# Changing a Minibinder for the Leucine-Responsive Regulatory Protein

The target is the leucine-responsive regulatory protein from Alphaproteobacteria.

Target sequence: MAAKLDELDLRLLGELQQNNQLSMAELAERVNSSPATCIRRVRRLREEKVIIADVSIIDPAALGRTMTVIVEVNIERERADLIELFKKSVLKCDQISHCYYVTGDADFVLFVHVADMEEYDEIISRLFHDNGNIKQFKTLVAIRRVKNSTRFPIRRFVDS

Starting binder: SREEIEALKKLSIKIFNEAYDEYQAIAANPNRSKADEKRLDELHAKLKIYMAFAHMYFMALQQ

Backbone model:
């Protein structure tokens, strides 16, 4: 069930996706509203789980060497029990940030974050060991981060 | 032998990591020269080759 969002709600979401540390006075100025109104609207947006989390985004370079690996996985059998086993392996691996069941030639696409290829090799070896249903995989190491954003293009979803 | 394949995989991974580190160091410079850009192209090709070797050895070890 989609939440009903008005124009002010969308402007608030747009500003908060860029900076959630704005004071309510600063936020109100940016959206042409009052601080009291912004307080009520943002509270409602959080209560209704339109805003589901407030988190910090870090620069991985500050952590030393980081390597992001995109993995395309093909499975042998389309059996629900084997797919659930694969999903469980993914869910317990902290280095895997995303797993998508996809259309196209691949069955799953994973995003894996490691310090080096030795760590990646350990993860992929464990995944293969725990999941006999993996037919093959392809490893794509991200060597440049051209764009990396958690923002949703709010206007496109409303205007479409 | 299996021991030989493991050693080749480890070597491929080592070479990959070294090329990756050099790539990152050059790419971090916003004022890259034409020589730097050419080196990035060479490193990109090297990364692809050694990834393919590491993958080949990994799959051989799953037999």
């Amino acid at each position: 069930m989609a939440a009903k969002l008005d124009e002010l709600d969308l402007r608030l979401l747009g500003e908060l996706q860029q900076n959630n540390q704005l004071s309510m006075a600063e936020l109100a100025e940016r959206v042409n509203s009052s601080p009291a109104t912004c307080i009520r609207r943002v509270r409602r947006l959080r209560e209704e789980k339109v805003i589901i989390a407030d988190v910090s985004i870090i620069d991985p370079a500050a952590l030393g060497r980081t390597m992001t690996v995109i993995v395309e996985v093909n499975i042998e059998r389309e059996r629900a029990d084997l797919i659930e086993l694969f999903k469980k392996s993914v869910l317990k691996c902290d280095q895997i940030s995303h797993c998508y069941y996809v259309t196209g030639d691949a069955d799953f696409v994973l995003f894996v974050h490691v310090a080096d290829m030795e760590e990646y090799d350990e993860i992929i070896s464990r995944l293969f060991h725990d999941n006999g249903n993996i037919k093959q995989f392809k490893t794509l190491v991200a060597i440049r981060r051209v764009k990396n954003s958690t923002r949703f293009p709010i206007r496109r979803f409303v205007d479409s | 032998s299996r021991e030989e394949i493991e050693a080749l995989k480890k070597l491929s991974i080592k070479i990959f990591n070294e090329a990756y580190d050099e790539y990152q160091a050059i790419a971090a410079n916003p004022n890259r020269s034409k020589a730097d850009e050419k080196r990035l192209d060479e490193l990109h090709a090297k990364l692809k080759i050694y990834m393919a070797f590491a993958h080949m050895y990994f799959m051989a070890l799953q037999q």

All structures and shifts in binding described here are computed predictions, and none has been checked by measurement.

## Step 1: Phe16Asp

What happens when Phe16, in the binder's first helix, becomes aspartate? The design is predicted to bind more weakly than the start, which remains the current lead. Phenylalanine rests against the target's Met67, Met117 and Val141, whereas aspartate only grazes Met117. A short, charged side chain probably suits this greasy patch poorly.

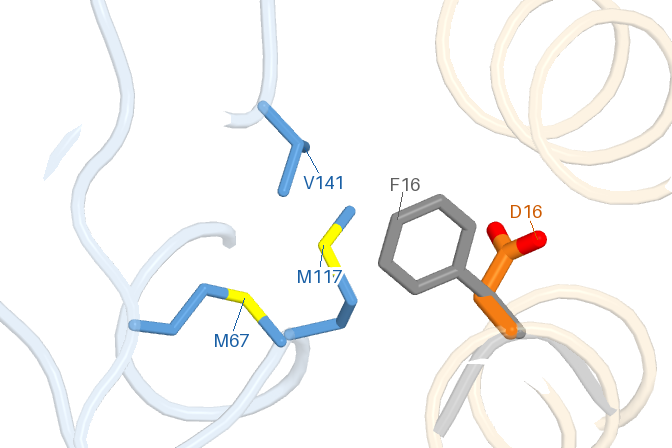
Phe16Asp, with the old side chain in gray, the new in orange, and target residues Met67, Met117 and Val141 in blue. Only one of the repeated predictions is pictured each time, with dashes for its possible hydrogen bonds; the text counts only contacts that most of the models share.

## Step 2: Phe58Met

How does flexible methionine compare with Phe58 in the binder's second helix? It ranks about the same, and phenylalanine stays. The ring lies against the target's Ile124, Ser125, Phe128 and Phe137, while methionine settles on Tyr120 and Asp121 instead. One set of contacts may compensate for the other.

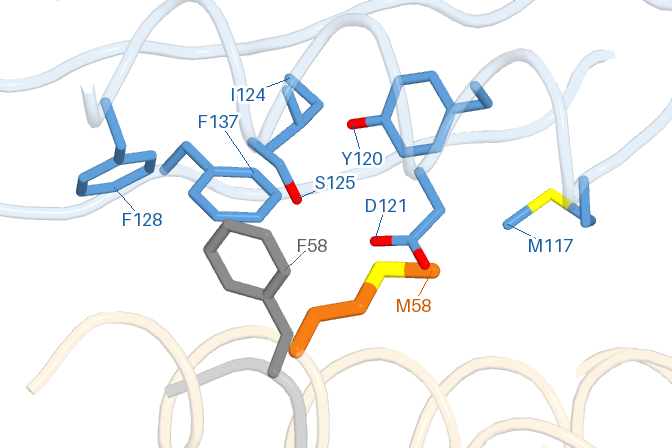
Phe58Met among target residues Tyr120, Asp121, Ile124, Ser125, Phe128 and Phe137.

## Step 3: Tyr23Leu

What if the binder's Tyr23, in the first helix, becomes leucine? The calculation has no clear preference, so the current lead stands. Leucine still meets the target's Ile143 but gives up packing and a hydrogen bond with Arg144, suggesting that those arginine contacts add little.

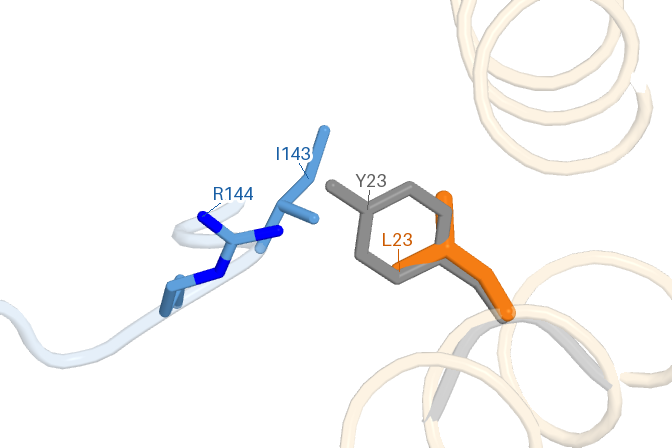
Tyr23Leu beside the target's Ile143 and Arg144.

## Step 4: Asn17Phe

How does the first helix respond to Asn17Phe? The design ranks far worse, and the change is dropped. Asparagine hydrogen-bonds to the target's Glu118 and the backbone of Met117. A phenyl ring cannot make those bonds and may be too bulky, although its position is too uncertain to interpret.

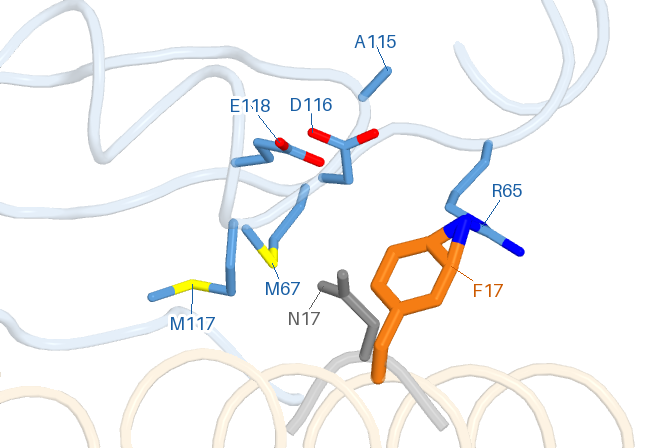
Asn17Phe near target residues Asp116, Met117 and Glu118.

## Step 5: Phe58His

What does a different ring do in place of the binder's Phe58? Histidine is disfavored by the calculation and set aside. It keeps the target's Ser125 and Phe137 within reach but loses Ile124 and Phe128. The smaller, more polar ring seems to cover this largely hydrophobic surface less well.

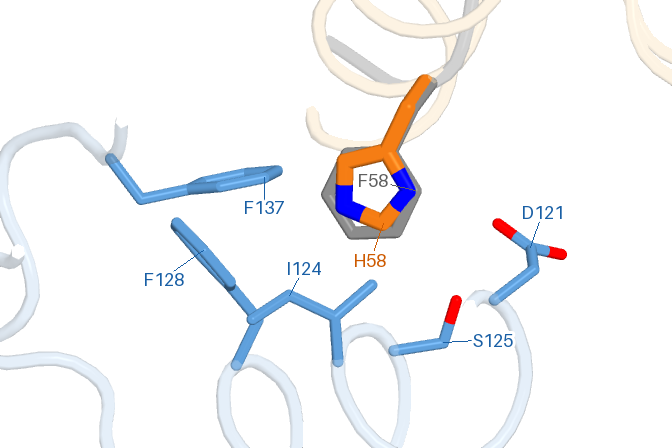
Phe58His with the target's Ile124, Ser125, Phe128 and Phe137.

## Step 6: Met51Tyr

What would you expect from Met51Tyr in the second helix? Predicted binding is much weaker, so the current lead is unchanged. Both side chains touch the target's Met117 and Thr139, leaving the loss unexplained by contacts. Perhaps a large, rigid ring fits badly where methionine can bend.

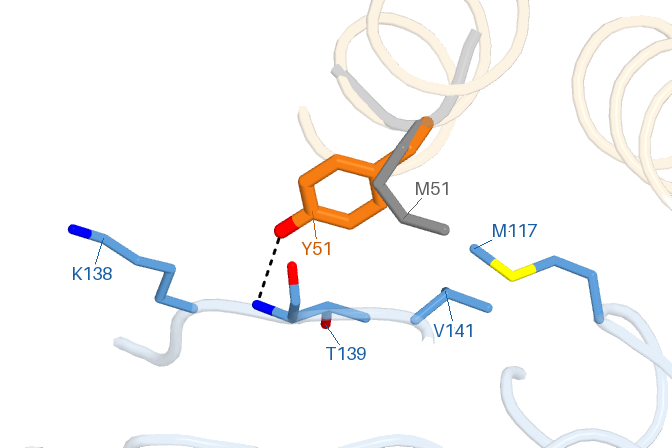
Met51Tyr beside target residues Met117, Thr139 and Val141.

## Step 7: Gln62Arg

Does adding positive charge near the binder's C-terminus, through Gln62Arg, matter? The ranking hardly moves, and glutamine stays. Glutamine only brushes the target's Phe128, and arginine only brushes Ser125, so neither appears to contribute much.

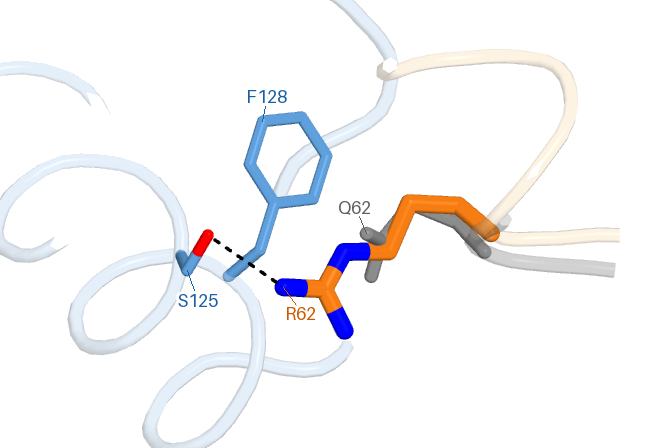
Gln62Arg near the target's Ser125 and Phe128.

## Step 8: Asp21Asn

And what about removing a negative charge from the first helix with Asp21Asn? Predicted binding is about the same, and the change is not kept. A salt bridge to the target's Arg65 fades to a glancing contact. That bridge may be worth little, or new packing between binder Asn17 and target Met117 may offset its loss.

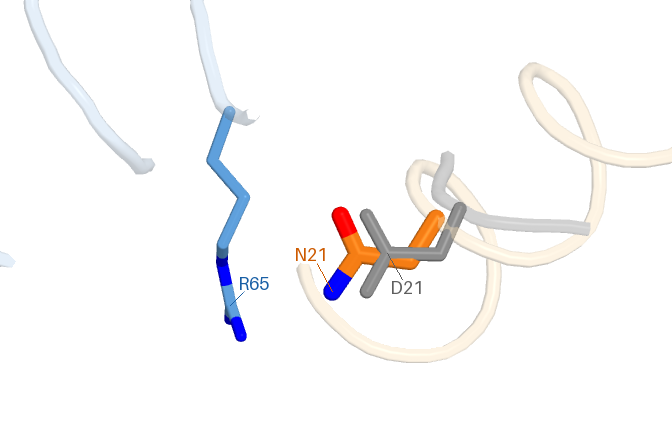
Asp21Asn beside the target's Arg65.

## Step 9: Glu37Gln

What follows when Glu37Gln neutralizes an acid in the second helix? The design ranks level with the current lead, which stays. Glutamate scarcely reaches the target's Arg144, and glutamine has no consistent partner, so there was probably little to lose.

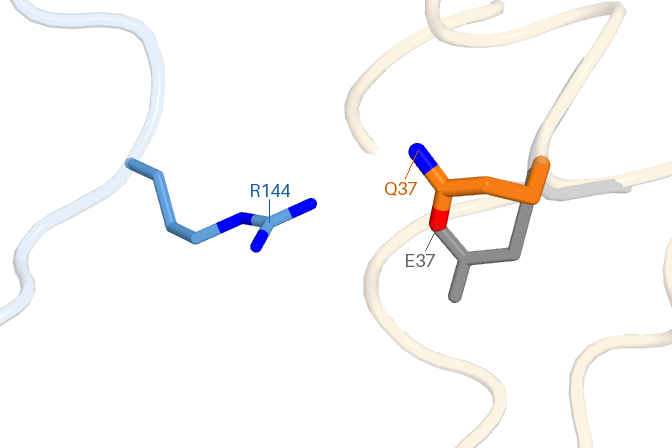
Glu37Gln with the target's Arg144.

## Step 10: Met51Asp

How does a short acid fare in place of the binder's Met51? Aspartate ranks about the same and is not adopted. It retains the target's Thr139 but loses Met117, while binder Asn17 loses its hydrogen bond to target Glu118. The contacts do not explain why these losses are tolerated.

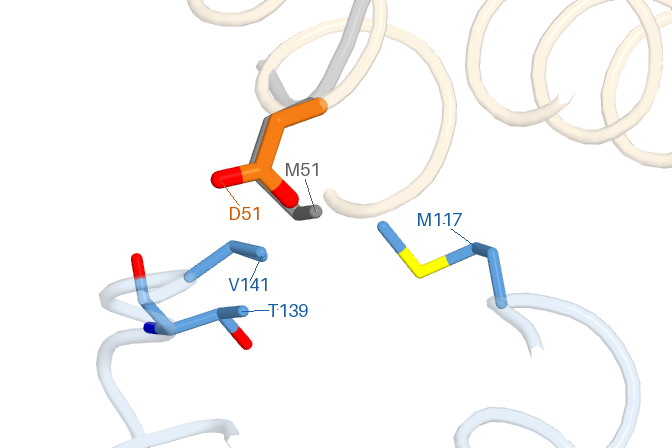
Met51Asp near target residues Met117, Thr139 and Val141.

## Step 11: Met51Leu

What about branched, nonpolar leucine at the same position? Met51Leu is favored by the calculation and becomes the current lead. Leucine preserves contact with the target's Met117 and Thr139 and adds Val141. With tyrosine strongly disfavored and aspartate neutral, compact shape seems to matter here, with nonpolar packing a likely bonus.

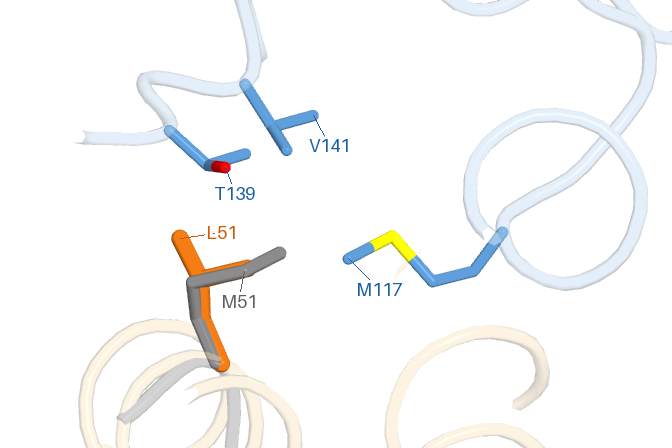
Met51Leu with the target's Met117, Thr139 and Val141.

## Step 12: Phe58Asn

With Leu51 in the binder, what does Phe58Asn do? It ranks worse and is discarded. Asparagine hydrogen-bonds to the target's Asp121 but abandons Ile124, Ser125, Phe128 and Phe137, and the binder's Lys9 and His55 also lose packing. The new polar contact apparently cannot repay the lost surface coverage.

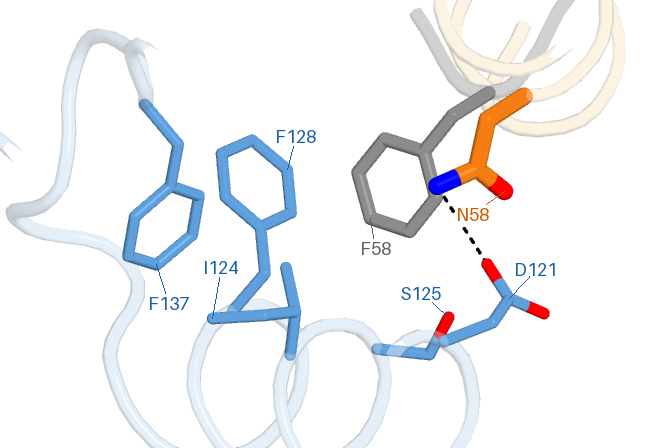
Phe58Asn among target residues Asp121, Ile124, Ser125, Phe128 and Phe137.

## Step 13: Phe16Tyr

What comes of adding a hydroxyl to the binder's ring through Phe16Tyr? The calculation is indifferent, and phenylalanine stays. Both rings sit against the target's Met67, Met117 and Val141. Taken with the aspartate result, this suggests that covering the patch is what counts.

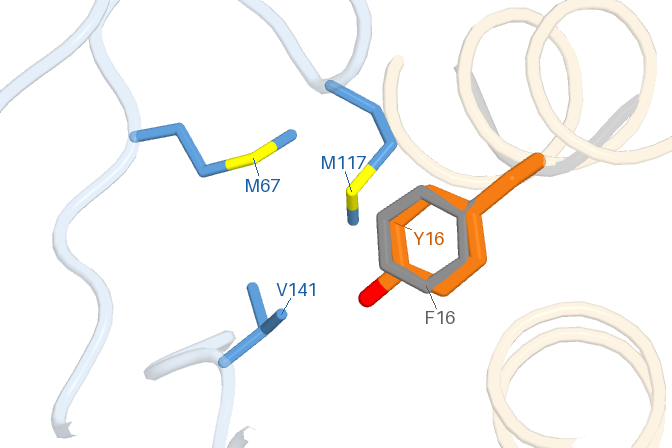
Phe16Tyr beside the target's Met67, Met117 and Val141.

## Step 14: Asn17Asp

How does Asn17Asp, similar in shape but negatively charged, affect the binder? It is predicted to bind more tightly, and Asp17 joins Leu51 in the current lead. Asparagine hydrogen-bonds to the target's Met117 backbone. Aspartate bonds to the backbones of both Met117 and Glu118 and nestles against Asp116 and Met117.

A target helix begins here, and the free backbone NH groups at a helix's start are natural partners for a carboxylate. That plausibly outweighs repulsion from the target's nearby Asp116.

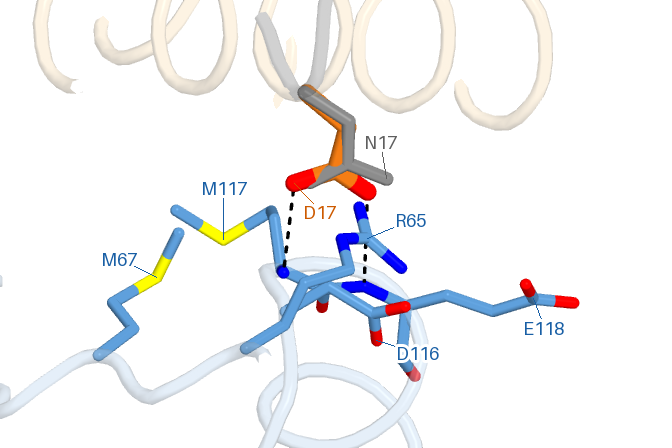
Asn17Asp with target residues Asp116, Met117 and Glu118.

## Step 15: His55Gln

What if glutamine replaces His55 in the binder's second helix? The ranking is essentially unchanged, so histidine remains. Glutamine keeps the contact with the target's Phe137 and adds hydrogen bonds to the strand backbone at Phe137 and Thr139. Such bonds replace bonds to water, which may leave little net gain.

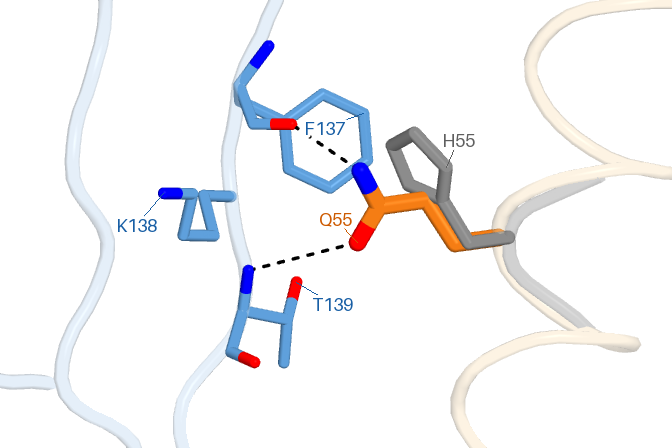
His55Gln alongside the target's Phe137, Lys138 and Thr139.

## Step 16: Asp17Phe

Where does the binder change Asp17Phe land against the current lead? It is strongly disfavored by the calculation, and aspartate is retained. Phenylalanine again cannot be placed reliably. Losing the hydrogen bonds to the target's Met117 and Glu118 backbone is a likely cause, perhaps together with crowding.

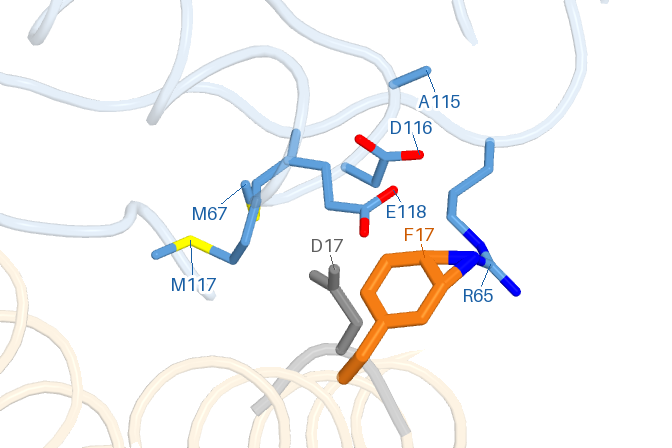
Asp17Phe near the target's Asp116, Met117 and Glu118.

## Step 17: Ala54Trp

What happens when Ala54Trp puts the largest side chain into the second helix? The design ranks better and becomes the current lead. Alanine makes no lasting contact, whereas tryptophan reaches the target's Met117, Tyr120, Ile124 and Phe137 and hydrogen-bonds to Asp121. It appears to fill unused space between helix and strand while giving its ring NH a partner.

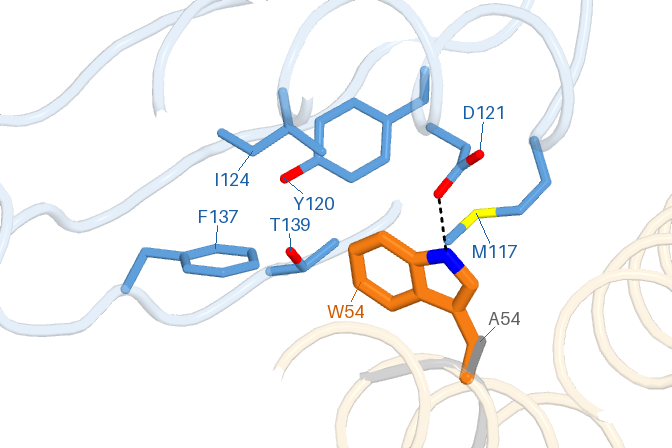
Ala54Trp among target residues Met117, Tyr120, Asp121, Ile124 and Phe137.

## Step 18: Gln62Tyr

How does an aromatic ring fare near the binder's end, with Gln62Tyr? Predicted binding stays about level, and the change is left out. Glutamine now rests on the target's Phe128, and tyrosine adds Ser125. Extra contact at this edge may be too exposed to matter.

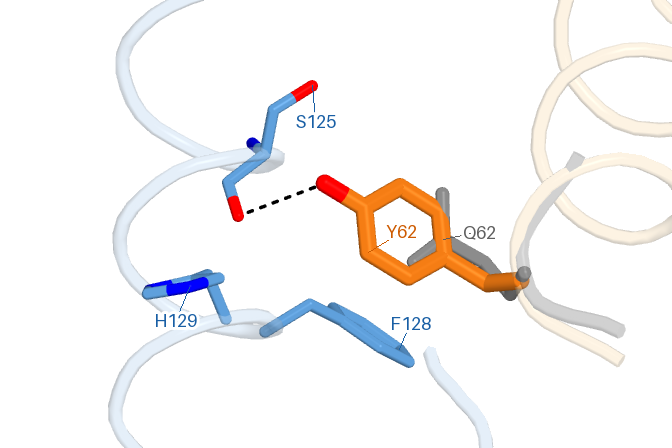
Gln62Tyr beside the target's Ser125, Phe128 and His129.

## What does this target want from a binder?

The best design carries Asn17Asp, Met51Leu and Ala54Trp. It ranks far better than the start, and its interface is predicted with confidence.

Final binder: SREEIEALKKLSIKIFDEAYDEYQAIAANPNRSKADEKRLDELHAKLKIYLAFWHMYFMALQQ

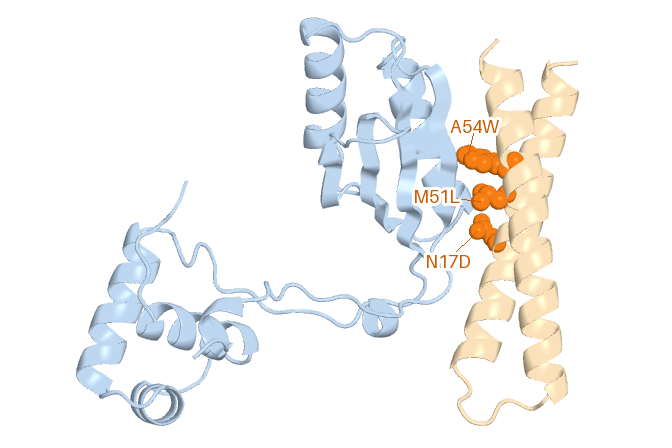
The final complex, with the target in pale blue, the binder in pale orange, and the side chains from Asn17Asp, Met51Leu and Ala54Trp as orange spheres.

The predictions favor broad, well-fitted coverage of the target's hydrophobic surface. On the binder, that means an aromatic ring at 16 against target Met67, Met117 and Val141, compact leucine at 51, and tryptophan at 54 reaching target Tyr120, Ile124 and Phe137. Binder position 58 does best with a sizeable nonpolar side chain, either phenylalanine or methionine. At 17, they favor a small hydrogen-bond acceptor, especially aspartate, facing the backbone at the start of the target's helix.

They weigh heavily against phenylalanine at 17 and tyrosine at 51, and also disfavor aspartate at 16 and histidine or asparagine at 58. The changes tried at binder positions 21, 23, 37, 55 and 62 make little difference, even where a salt bridge disappears or new hydrogen bonds form.